The target is a CHAT domain-containing protein from Methanomicrobiales.

Target sequence: MTMLILECCTKKADYNSGYRDGYVLNEFLRMIDHPVDYHEISRKSDLLDLLSDDPCYEHVYISSHGEVQEDEGYLQLTRARVHPDEFPEDCFESAELVALSACSLGKVAFTDPFMEQTGARLVVGPKKDVLFADSAIFFLNLFYLMHRHGRGVKSALERTADFLKSTRSSTGAFTVRKSG

Starting binder: MSSSSSSSSSSSRRRLVSKMISFYVIIYDILEESSSSSSEERRERSAEREKEAREDLEEIREAVRQGKTTDEIIEIFIVIFARLVSRMRRDES

The two are predicted to dock like this:
């Protein structure tokens, strides 16, 4: 099944600083011959138009800046903020997993309204600020296990956490949110 | 791009390894540029990191020479990539 990758870190400064973990994941998945629809998104309208056209991805990966302040979270694009209620209704209801590689967007202030609006049933994202490389390692290992070894998401997450502990590459910054 | 032809697995594996090496180098360059150390400290640590990177890539080449499977080589790649990130974090602390 083709995976959707949305790279929203498209500023020149992002390119110069290497904050493009979506690009890194895309290159890895292509290297192991897994099909990817990869989009670089700078404008809110482009994001919303894309998500309105085809809701049928099983795995979705969003690389972006994000912020949670005063119990309100949003995804930060180059020129706009995207609040959870602005996403197309039920746009991720077919998704088995939505990965949010965006600082702090693993917090309930974003994930709760996001899952309600989009229909996403399982969301993984950081609960604090993380380095691009930490996100890249976490998600490379996760999707390798899911796509190449056919592991279920729970098993892949557990193994990824164990792997990162053994290499001390992560501080355990990622949160899994399920709809209940 | 996956090929469904009956082409040699040796040819596909060589293409995979070439992509892995290129990918590792790209990530190495990104992480090296993200370092905020002083110029002199950066040059000294950079020489050590460059040596370590060459050793990482030799592990992949050695795995190929030993006839390891494609999946085994990818798993080695993920391990050496995790080591690279860990080294860069230690250098920052």
């Amino acid at each position: 099944m083709t995976m959707l990758i949305l790279e929203c870190c498209t500023k020149k400064a992002d390119y110069n600083s290497g904050y493009r973990d979506g690009y890194v994941l895309n290159e890895f998945l292509r290297m192991i011959d897994h099909p990817v629809d990869y989009h670089e998104i700078s404008r809110k309208s482009d994001l919303l138009d894309l998500l309105s056209d085809d809701p049928c991805y099983e795995h979705v990966y969003i690389s972006s800046h994000g912020e949670v302040q005063e119990d309100e979270g949003y995804l930060q694009l180059t020129r706009a903020r995207v609040h959870p209620d602005e996403f197309p209704e039920d746009c991720f209801e077919s998704a088995e997993l939505v990965a949010l590689s965006a600082c702090s967007l693993g917090k309930v202030a974003f994930t709760d309204p996001f899952m309600e609006q989009t229909g996403a049933r399982l969301v993984v994202g950081p609960k604090k600020d993380v380095l691009f490389a930490d996100s890249a390692i976490f998600f490379l290992n996760l999707f390798y296990l899911m796509h190449r070894h056919g592991r279920g998401v729970k098993s892949a997450l557990e193994r990824t956490a164990d792997f990162l502990k053994s290499t001390r590459s992560s501080t355990g910054a990622f949160t899994v949110r399920k709809s209940g | 791009m996956s090929s469904s032809s009956s082409s040699s697995s040796s040819s596909s594996r060589r293409r995979l390894v070439s992509k892995m090496i290129s990918f590792y180098v790209i990530i190495y360059d990104i992480l090296e540029e993200s370092s905020s150390s002083s110029s002199e400290e950066r040059r000294e640590r950079s020489a050590e990191r460059e040596k370590e990177a060459r050793e990482d890539l030799e592990e992949i080449r050695e795995a190929v020479r030993q006839g390891k499977t494609t999946d085994e080589i990818i798993e080695i790649f993920i391990v050496i990539f995790a080591r690279l990130v860990s080294r860069m974090r230690r250098d920052e602390s």

Nothing was measured here: every structure and every effect on binding is a computed prediction.

## Mutant 1: E75A and F77A

Both swaps shortened side chains on binder helix 3. E75 had hydrogen-bonded to target Y144 and H149, while F77 lay against target F28 and M31. Relative to the starting design, which served as the first template, predicted binding was far worse. The mutant had no reliable placement on the target. Alanine can replace neither hydrogen bonds nor an aromatic surface, so either loss could have been responsible.

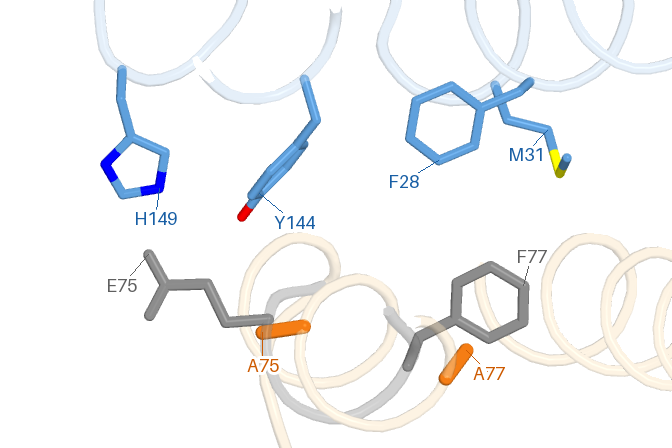
E75A and F77A near target F28, M31, Y144 and H149, with old side chains in gray, new ones in orange and target residues in blue. In every panel, a dashed line is a polar contact in that particular model; the discussion ignores those that don't recur across predictions.

## Mutant 2: E75M

This time binder E75, the partner of target Y144 and H149, was changed alone. The E75M mutant showed greatly reduced binding in the prediction, again without a dependable pose. Methionine is about as long as glutamate but lacks its carboxylate, which suggested that the site needed the polar group as well as the bulk.

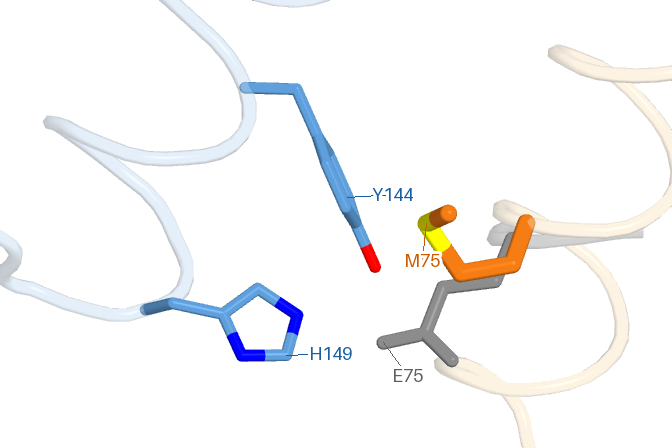
E75M beside target Y144 and H149.

## Mutant 3: M20I and V85I

M20, on binder helix 1, had touched target M31, and V85, on helix 3, had touched target A133 and I137. As far as predicted binding went, the pair was neutral, and the template stayed. Each isoleucine kept its predecessor's partners, with small contact gains and losses nearby. Both sites apparently tolerated a similar hydrophobic residue.

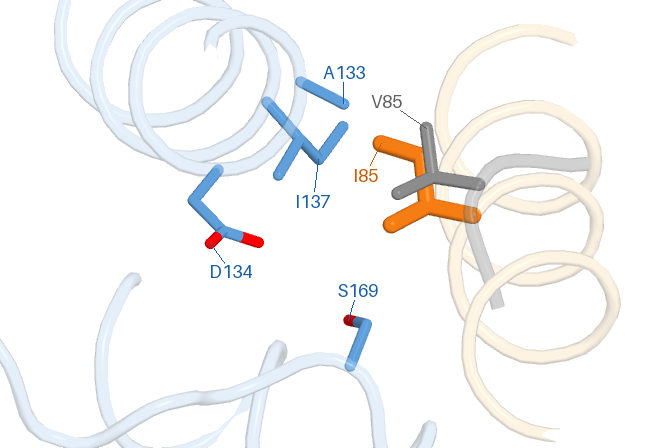
V85I with target A133, D134, I137 and S169.

## Mutant 4: K19R and A82G

K19, on binder helix 1, had rested on target M31, and A82, on helix 3, on target F163 and T167. Against the template, the mutant was predicted to bind worse. R19 kept M31 and added a salt bridge to target D33, but G82 only grazed target I137, and binder I78 lost target F163. Glycine removes a methyl group and tends to destabilize helices, which may have outweighed the new bridge.

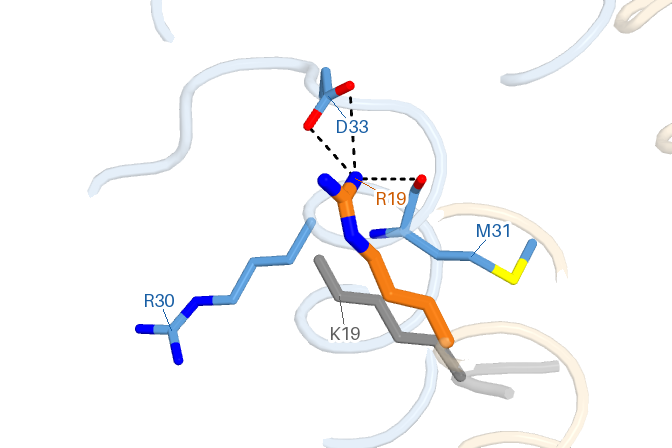
K19R with target R30, M31 and D33.

## Mutant 5: I30R and M88F

I30, on binder helix 1, had contacted target F132, whereas M88, on helix 3, had no consistent partner. This mutant showed improved predicted binding and became the template.

R30 merely brushed target S17 and Y19, and F88 found no lasting contact, so neither explained the gain directly. Elsewhere, binder F81 reached target A136 and binder S86 hydrogen-bonded to the backbone of target R168, while some packing on target V24, F28 and L140 was lost. The benefit may have been indirect.

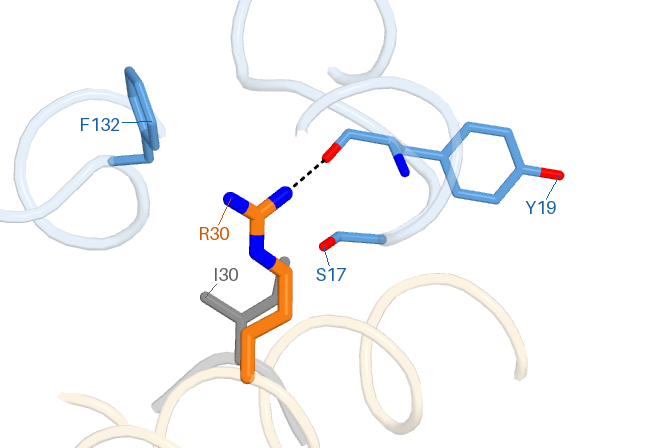
I30R with target S17, Y19 and F132, with the old binder overlaid on the new pose.

## Mutant 6: D71S and I74V

On binder helix 3, D71 had formed a salt bridge with target R148, and I74 had sat against target F28 and Y144. For modelled binding, these swaps were highly detrimental, and they were dropped. No trustworthy pose emerged. Serine lacks the charge and valine has less reach, so together they probably loosened this end of the helix.

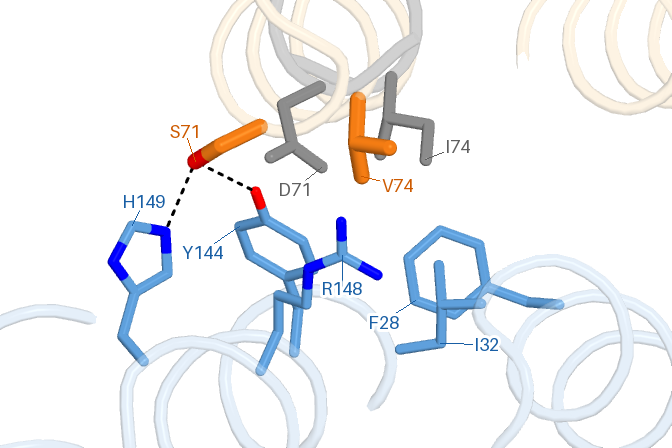
D71S and I74V with target F28, I32, Y144, R148 and H149.

## Mutant 7: I78L and R89E

On binder helix 3, I78 had touched target N141, Y144 and F163, and R89 had paired with target D134. Compared with the template, predicted binding was better, and both swaps were carried forward.

The binder shifted. L78 kept target N141 and Y144 and exchanged F163 for F28 and L140, while E89 touched target L131 and formed a salt bridge with target R168. Leucine branches farther from the backbone than isoleucine and may have fitted this hydrophobic patch better. The charge reversal could equally have helped, since the swaps were not tested apart.

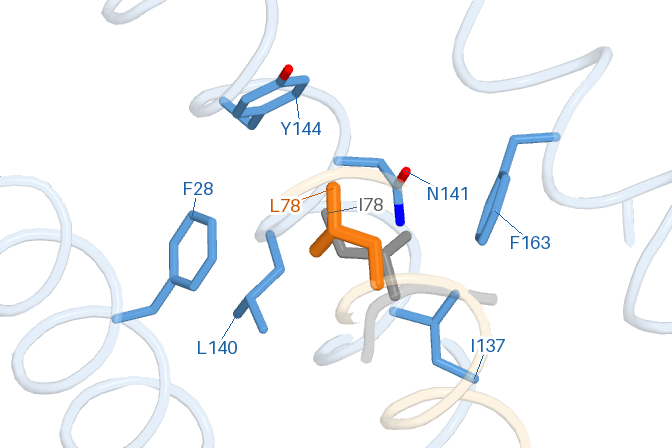
I78L among target F28, I137, L140, N141, Y144 and F163.

## Mutant 8: E92R

E92, near the end of binder helix 3, had made no regular contact with the target. The E92R mutant showed improved computed binding and took over as the template.

R92 lay against target Y19. On helix 1, binder I27 gained target Y23 and V24 and binder L31 gained target G18, although L78 and F81 on helix 3 gave up some packing. Arginine's long chain and flat, charged tip suit an aromatic ring, and this probably helped seat the binder against the Y19 loop.

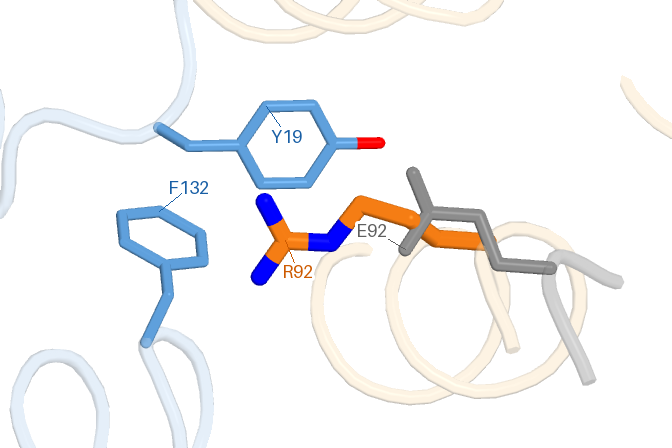
E92R with target Y19 and F132.

## Mutant 9: F77T and F88T

In the template, these phenylalanines of binder helix 3 both met target rings: F77 touched F28, and F88 had come to touch Y19. Where predicted binding was concerned, the swaps were detrimental, and neither was kept. The threonines held no stable contact, and the pose moved. Threonine was probably too short to reach either ring, and it is also a poorer helix former.

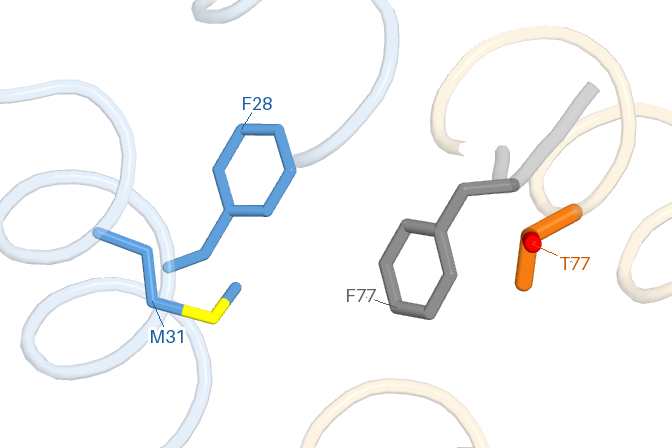
F77T with target F28 and M31.

## Mutant 10: S34A

S34, on binder helix 1, had hydrogen-bonded to the backbone of target G18 and touched target Y19. Set against the template, S34A was predicted to be worse. Alanine still touched Y19 and also met target S17, but the hydrogen bond was gone, as was the contact between binder L31 and target G18. Since only a hydroxyl had been removed, that bond likely helped hold the helix to the target loop.

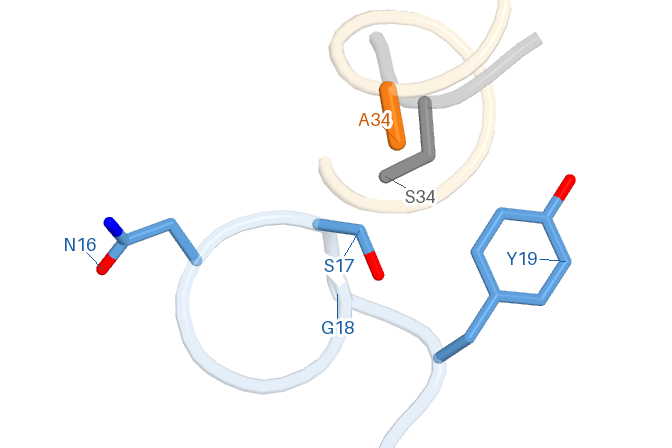
S34A beside target N16, S17, G18 and Y19.

## Mutant 11: L16N and A82E

L16, on binder helix 1, had leaned on target M31, and A82, on helix 3, had nestled among target I137, F163 and T167. The mutant showed sharply reduced predicted binding and was set aside.

N16 still touched M31. E82 kept I137 and F163, reached target L164 and formed a salt bridge with target R168, but the binder moved and its I27 lost target Y23 and V24. Both swaps put polar groups against hydrophobic surface, a cost the new bridge apparently could not repay.

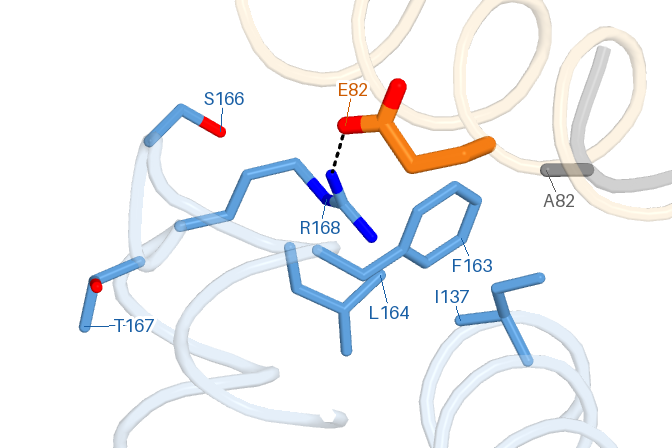
E82 of the A82E swap with target I137, F163, L164, S166, T167 and R168.

## Mutant 12: I27V and A82V

I27, on binder helix 1, had covered target Y23 and V24, while binder A82 faced target I137, F163 and T167. As for expected binding, the pair was very harmful, leaving the template unchanged. V27 lost steady contact with the target. V82 kept alanine's partners and added target R168, but the pose shifted. Extra bulk at 82 may have displaced helix 3 just as the shorter residue at 27 weakened the hold of helix 1.

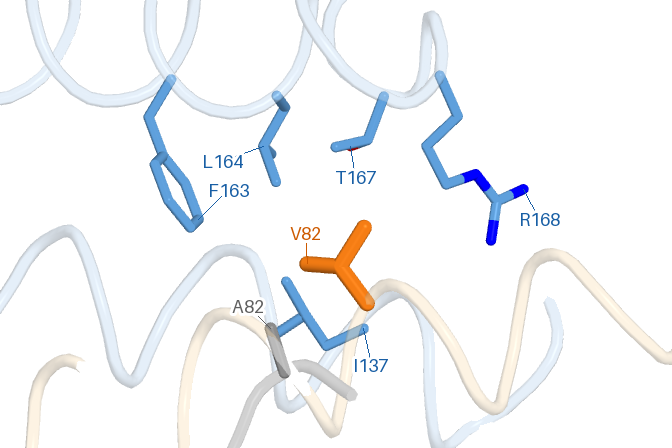
A82V with target I137, F163, L164, T167 and R168.

## Mutant 13: L78M and A82L

These swaps lay a turn apart on binder helix 3, where L78 had touched target F28 and Y144, and A82 target I137, F163 and T167. Next to the template, the mutant was far worse in predicted binding.

M78 kept F28 and gained target L140 and N141 but lost Y144. L82 lost F163, and binder E89 lost a hydrogen bond to the backbone of target F132. Hydrophobicity was preserved, so shape was the likelier problem. Glycine, glutamate, valine and leucine at 82 had all appeared in poorer mutants, hinting at an alanine-sized space, though each came with a second swap.

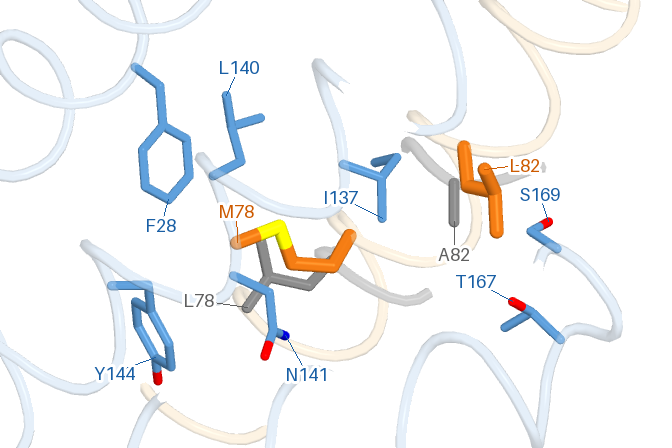
L78M and A82L with target F28, I137, L140, N141, Y144, T167 and S169.

## Mutant 14: V79R and F81W

On binder helix 3, V79 had contacted target F163, and F81 target V24 and L140. This mutant showed much weaker modelled binding and was not retained. R79 scarcely reached F163, while W81 kept L140 and traded V24 for target A136 and I137. The binder shifted, and helix 1 lost contacts with target Y23, F28 and D33. The larger ring may have acted as a wedge, though the loss of valine's packing could also have mattered.

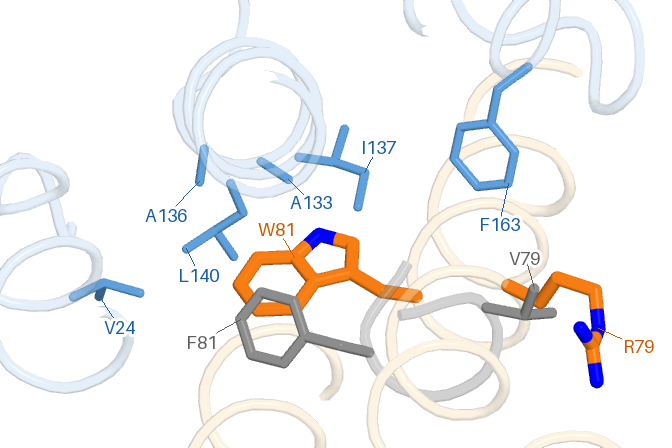
V79R and F81W with target V24, A133, A136, I137, L140 and F163.

## Mutant 15: I27F and R92S

Binder I27 had touched target Y23 and V24, and binder R92 target Y19. In terms of predicted binding, the swaps were strongly detrimental, so the template stood. F27 kept only V24, S92 had no regular partner, and other helix 1 contacts with target G18, Y23 and F28 disappeared. Serine removed the arginine that had helped in mutant 8, and the rigid ring at 27 may have fitted poorly as well.

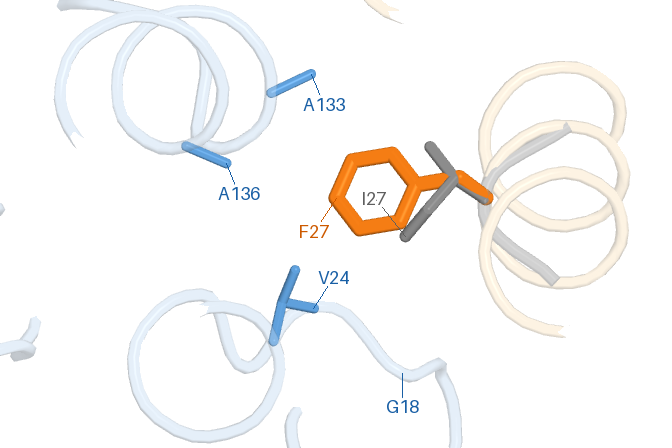
I27F with target G18, V24, A133 and A136, with the old binder overlaid on the new pose.

## Mutant 16: K19L and D71Y

In the template, binder K19 had touched target M31 and paired with target D33, while binder D71 paired with target R148. By comparison, the mutant was predicted to bind far worse. L19 touched target E27 instead, and Y71 lay on target I32 and R148. The pose changed, and binder F23 lost target E27 and F28. Uncharged packing apparently could not substitute for the salt bridges that had helped position the helices.

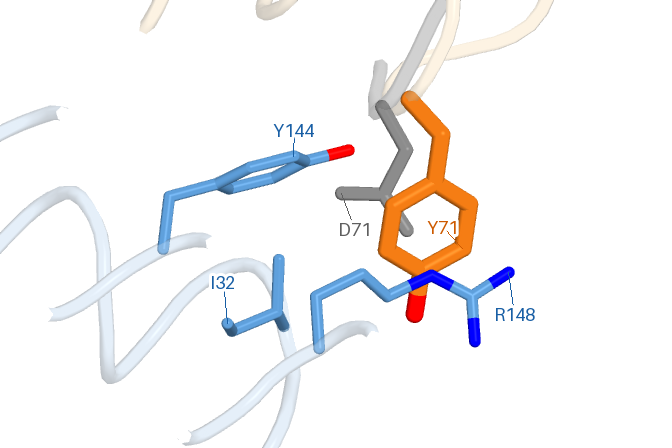
D71Y with target I32, Y144 and R148, with the old binder overlaid on the new pose.

## Mutant 17: I27L and L78D

Binder I27 had rested on target Y23 and V24, and binder L78 on target F28 and Y144. The mutant showed a steep fall in predicted binding and was discarded. The model could not place it with any certainty. Burying a carboxylate against aromatic rings is costly, making L78D the likelier cause. However, valine and phenylalanine at 27 had also belonged to poorer mutants, so I27L may have contributed.

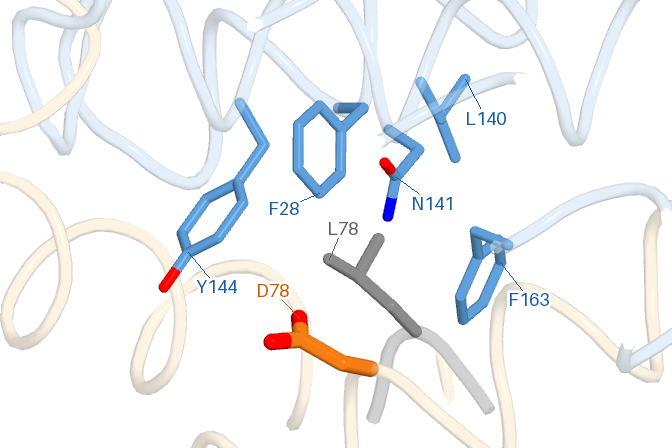
L78D with target F28, L140, N141, Y144 and F163, with the mutant overlaid on the template's pose.

## Mutant 18: I26K

I26, on binder helix 1, had only skimmed target Y23. As far as computed binding went, I26K was neutral, and it was not adopted. K26 formed a salt bridge with target E27, while binder S86 lost a hydrogen bond to target R168. Salt bridges at the edge of an interface compete with water, which may explain why this one brought no clear gain.

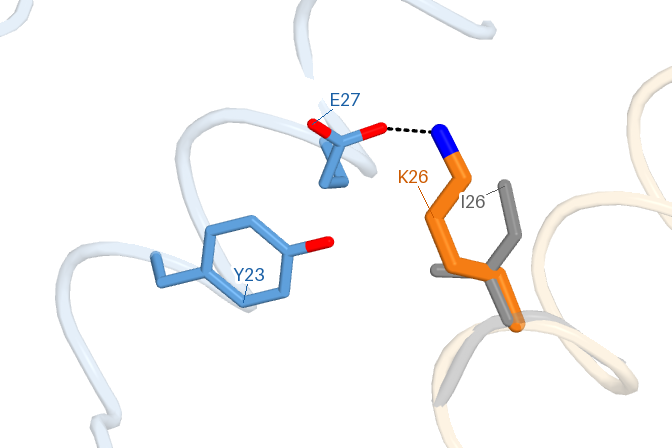
I26K with target Y23 and E27.

## The final design and what the target favors

The best design was mutant 8, which carried I30R, I78L, M88F, R89E and E92R. It had a confidently modelled interface and was predicted to bind far better than the starting design.

Final binder: MSSSSSSSSSSSRRRLVSKMISFYVIIYDRLEESSSSSSEERRERSAEREKEAREDLEEIREAVRQGKTTDEIIEIFLVIFARLVSRFERDRS

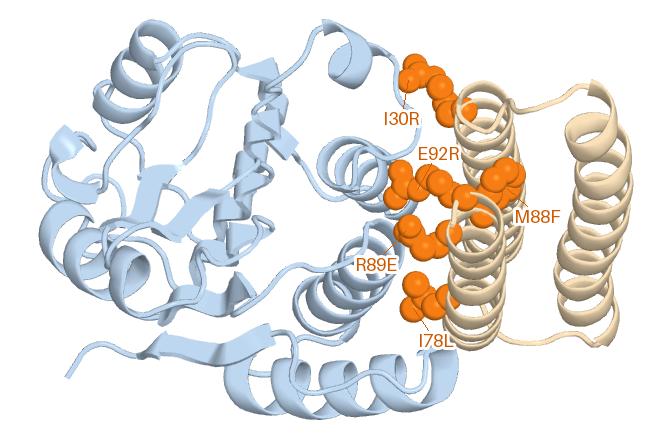
The final complex, with the target in pale blue, the binder in pale orange and the side chains that differ from the start as orange spheres.

The predictions favored a closely fitted hydrophobic center. Binder F23, F77, L78 and F81 together covered target V24, F28, M31, L140 and Y144. Isoleucine at binder position 27 suited target Y23 and V24, and alanine at 82 suited the space by target I137, F163 and T167. Most of this evidence came from paired swaps, so the individual preferences remained inferences.

Single swaps gave firmer support to glutamate at binder position 75, hydrogen-bonding to target Y144, serine at 34, bonding to the backbone of target G18, and arginine at 92, lying on target Y19. The favored design also had F88 against target Y19, E89 bonding to the backbone of target F132 and A133, and salt bridges from K19 to target D33 and from D71 to target R148. Binder positions 20 and 85 accepted isoleucine, and 26 accepted lysine.

The predictions argued against putting charge into the hydrophobic center, changing the side-chain size at 27, 81 or 82, trimming the aromatics at 77 and 88, or removing the polar anchors. Additional salt bridges were no guarantee of stronger predicted binding, and preserving the fit of both helices appeared to matter more.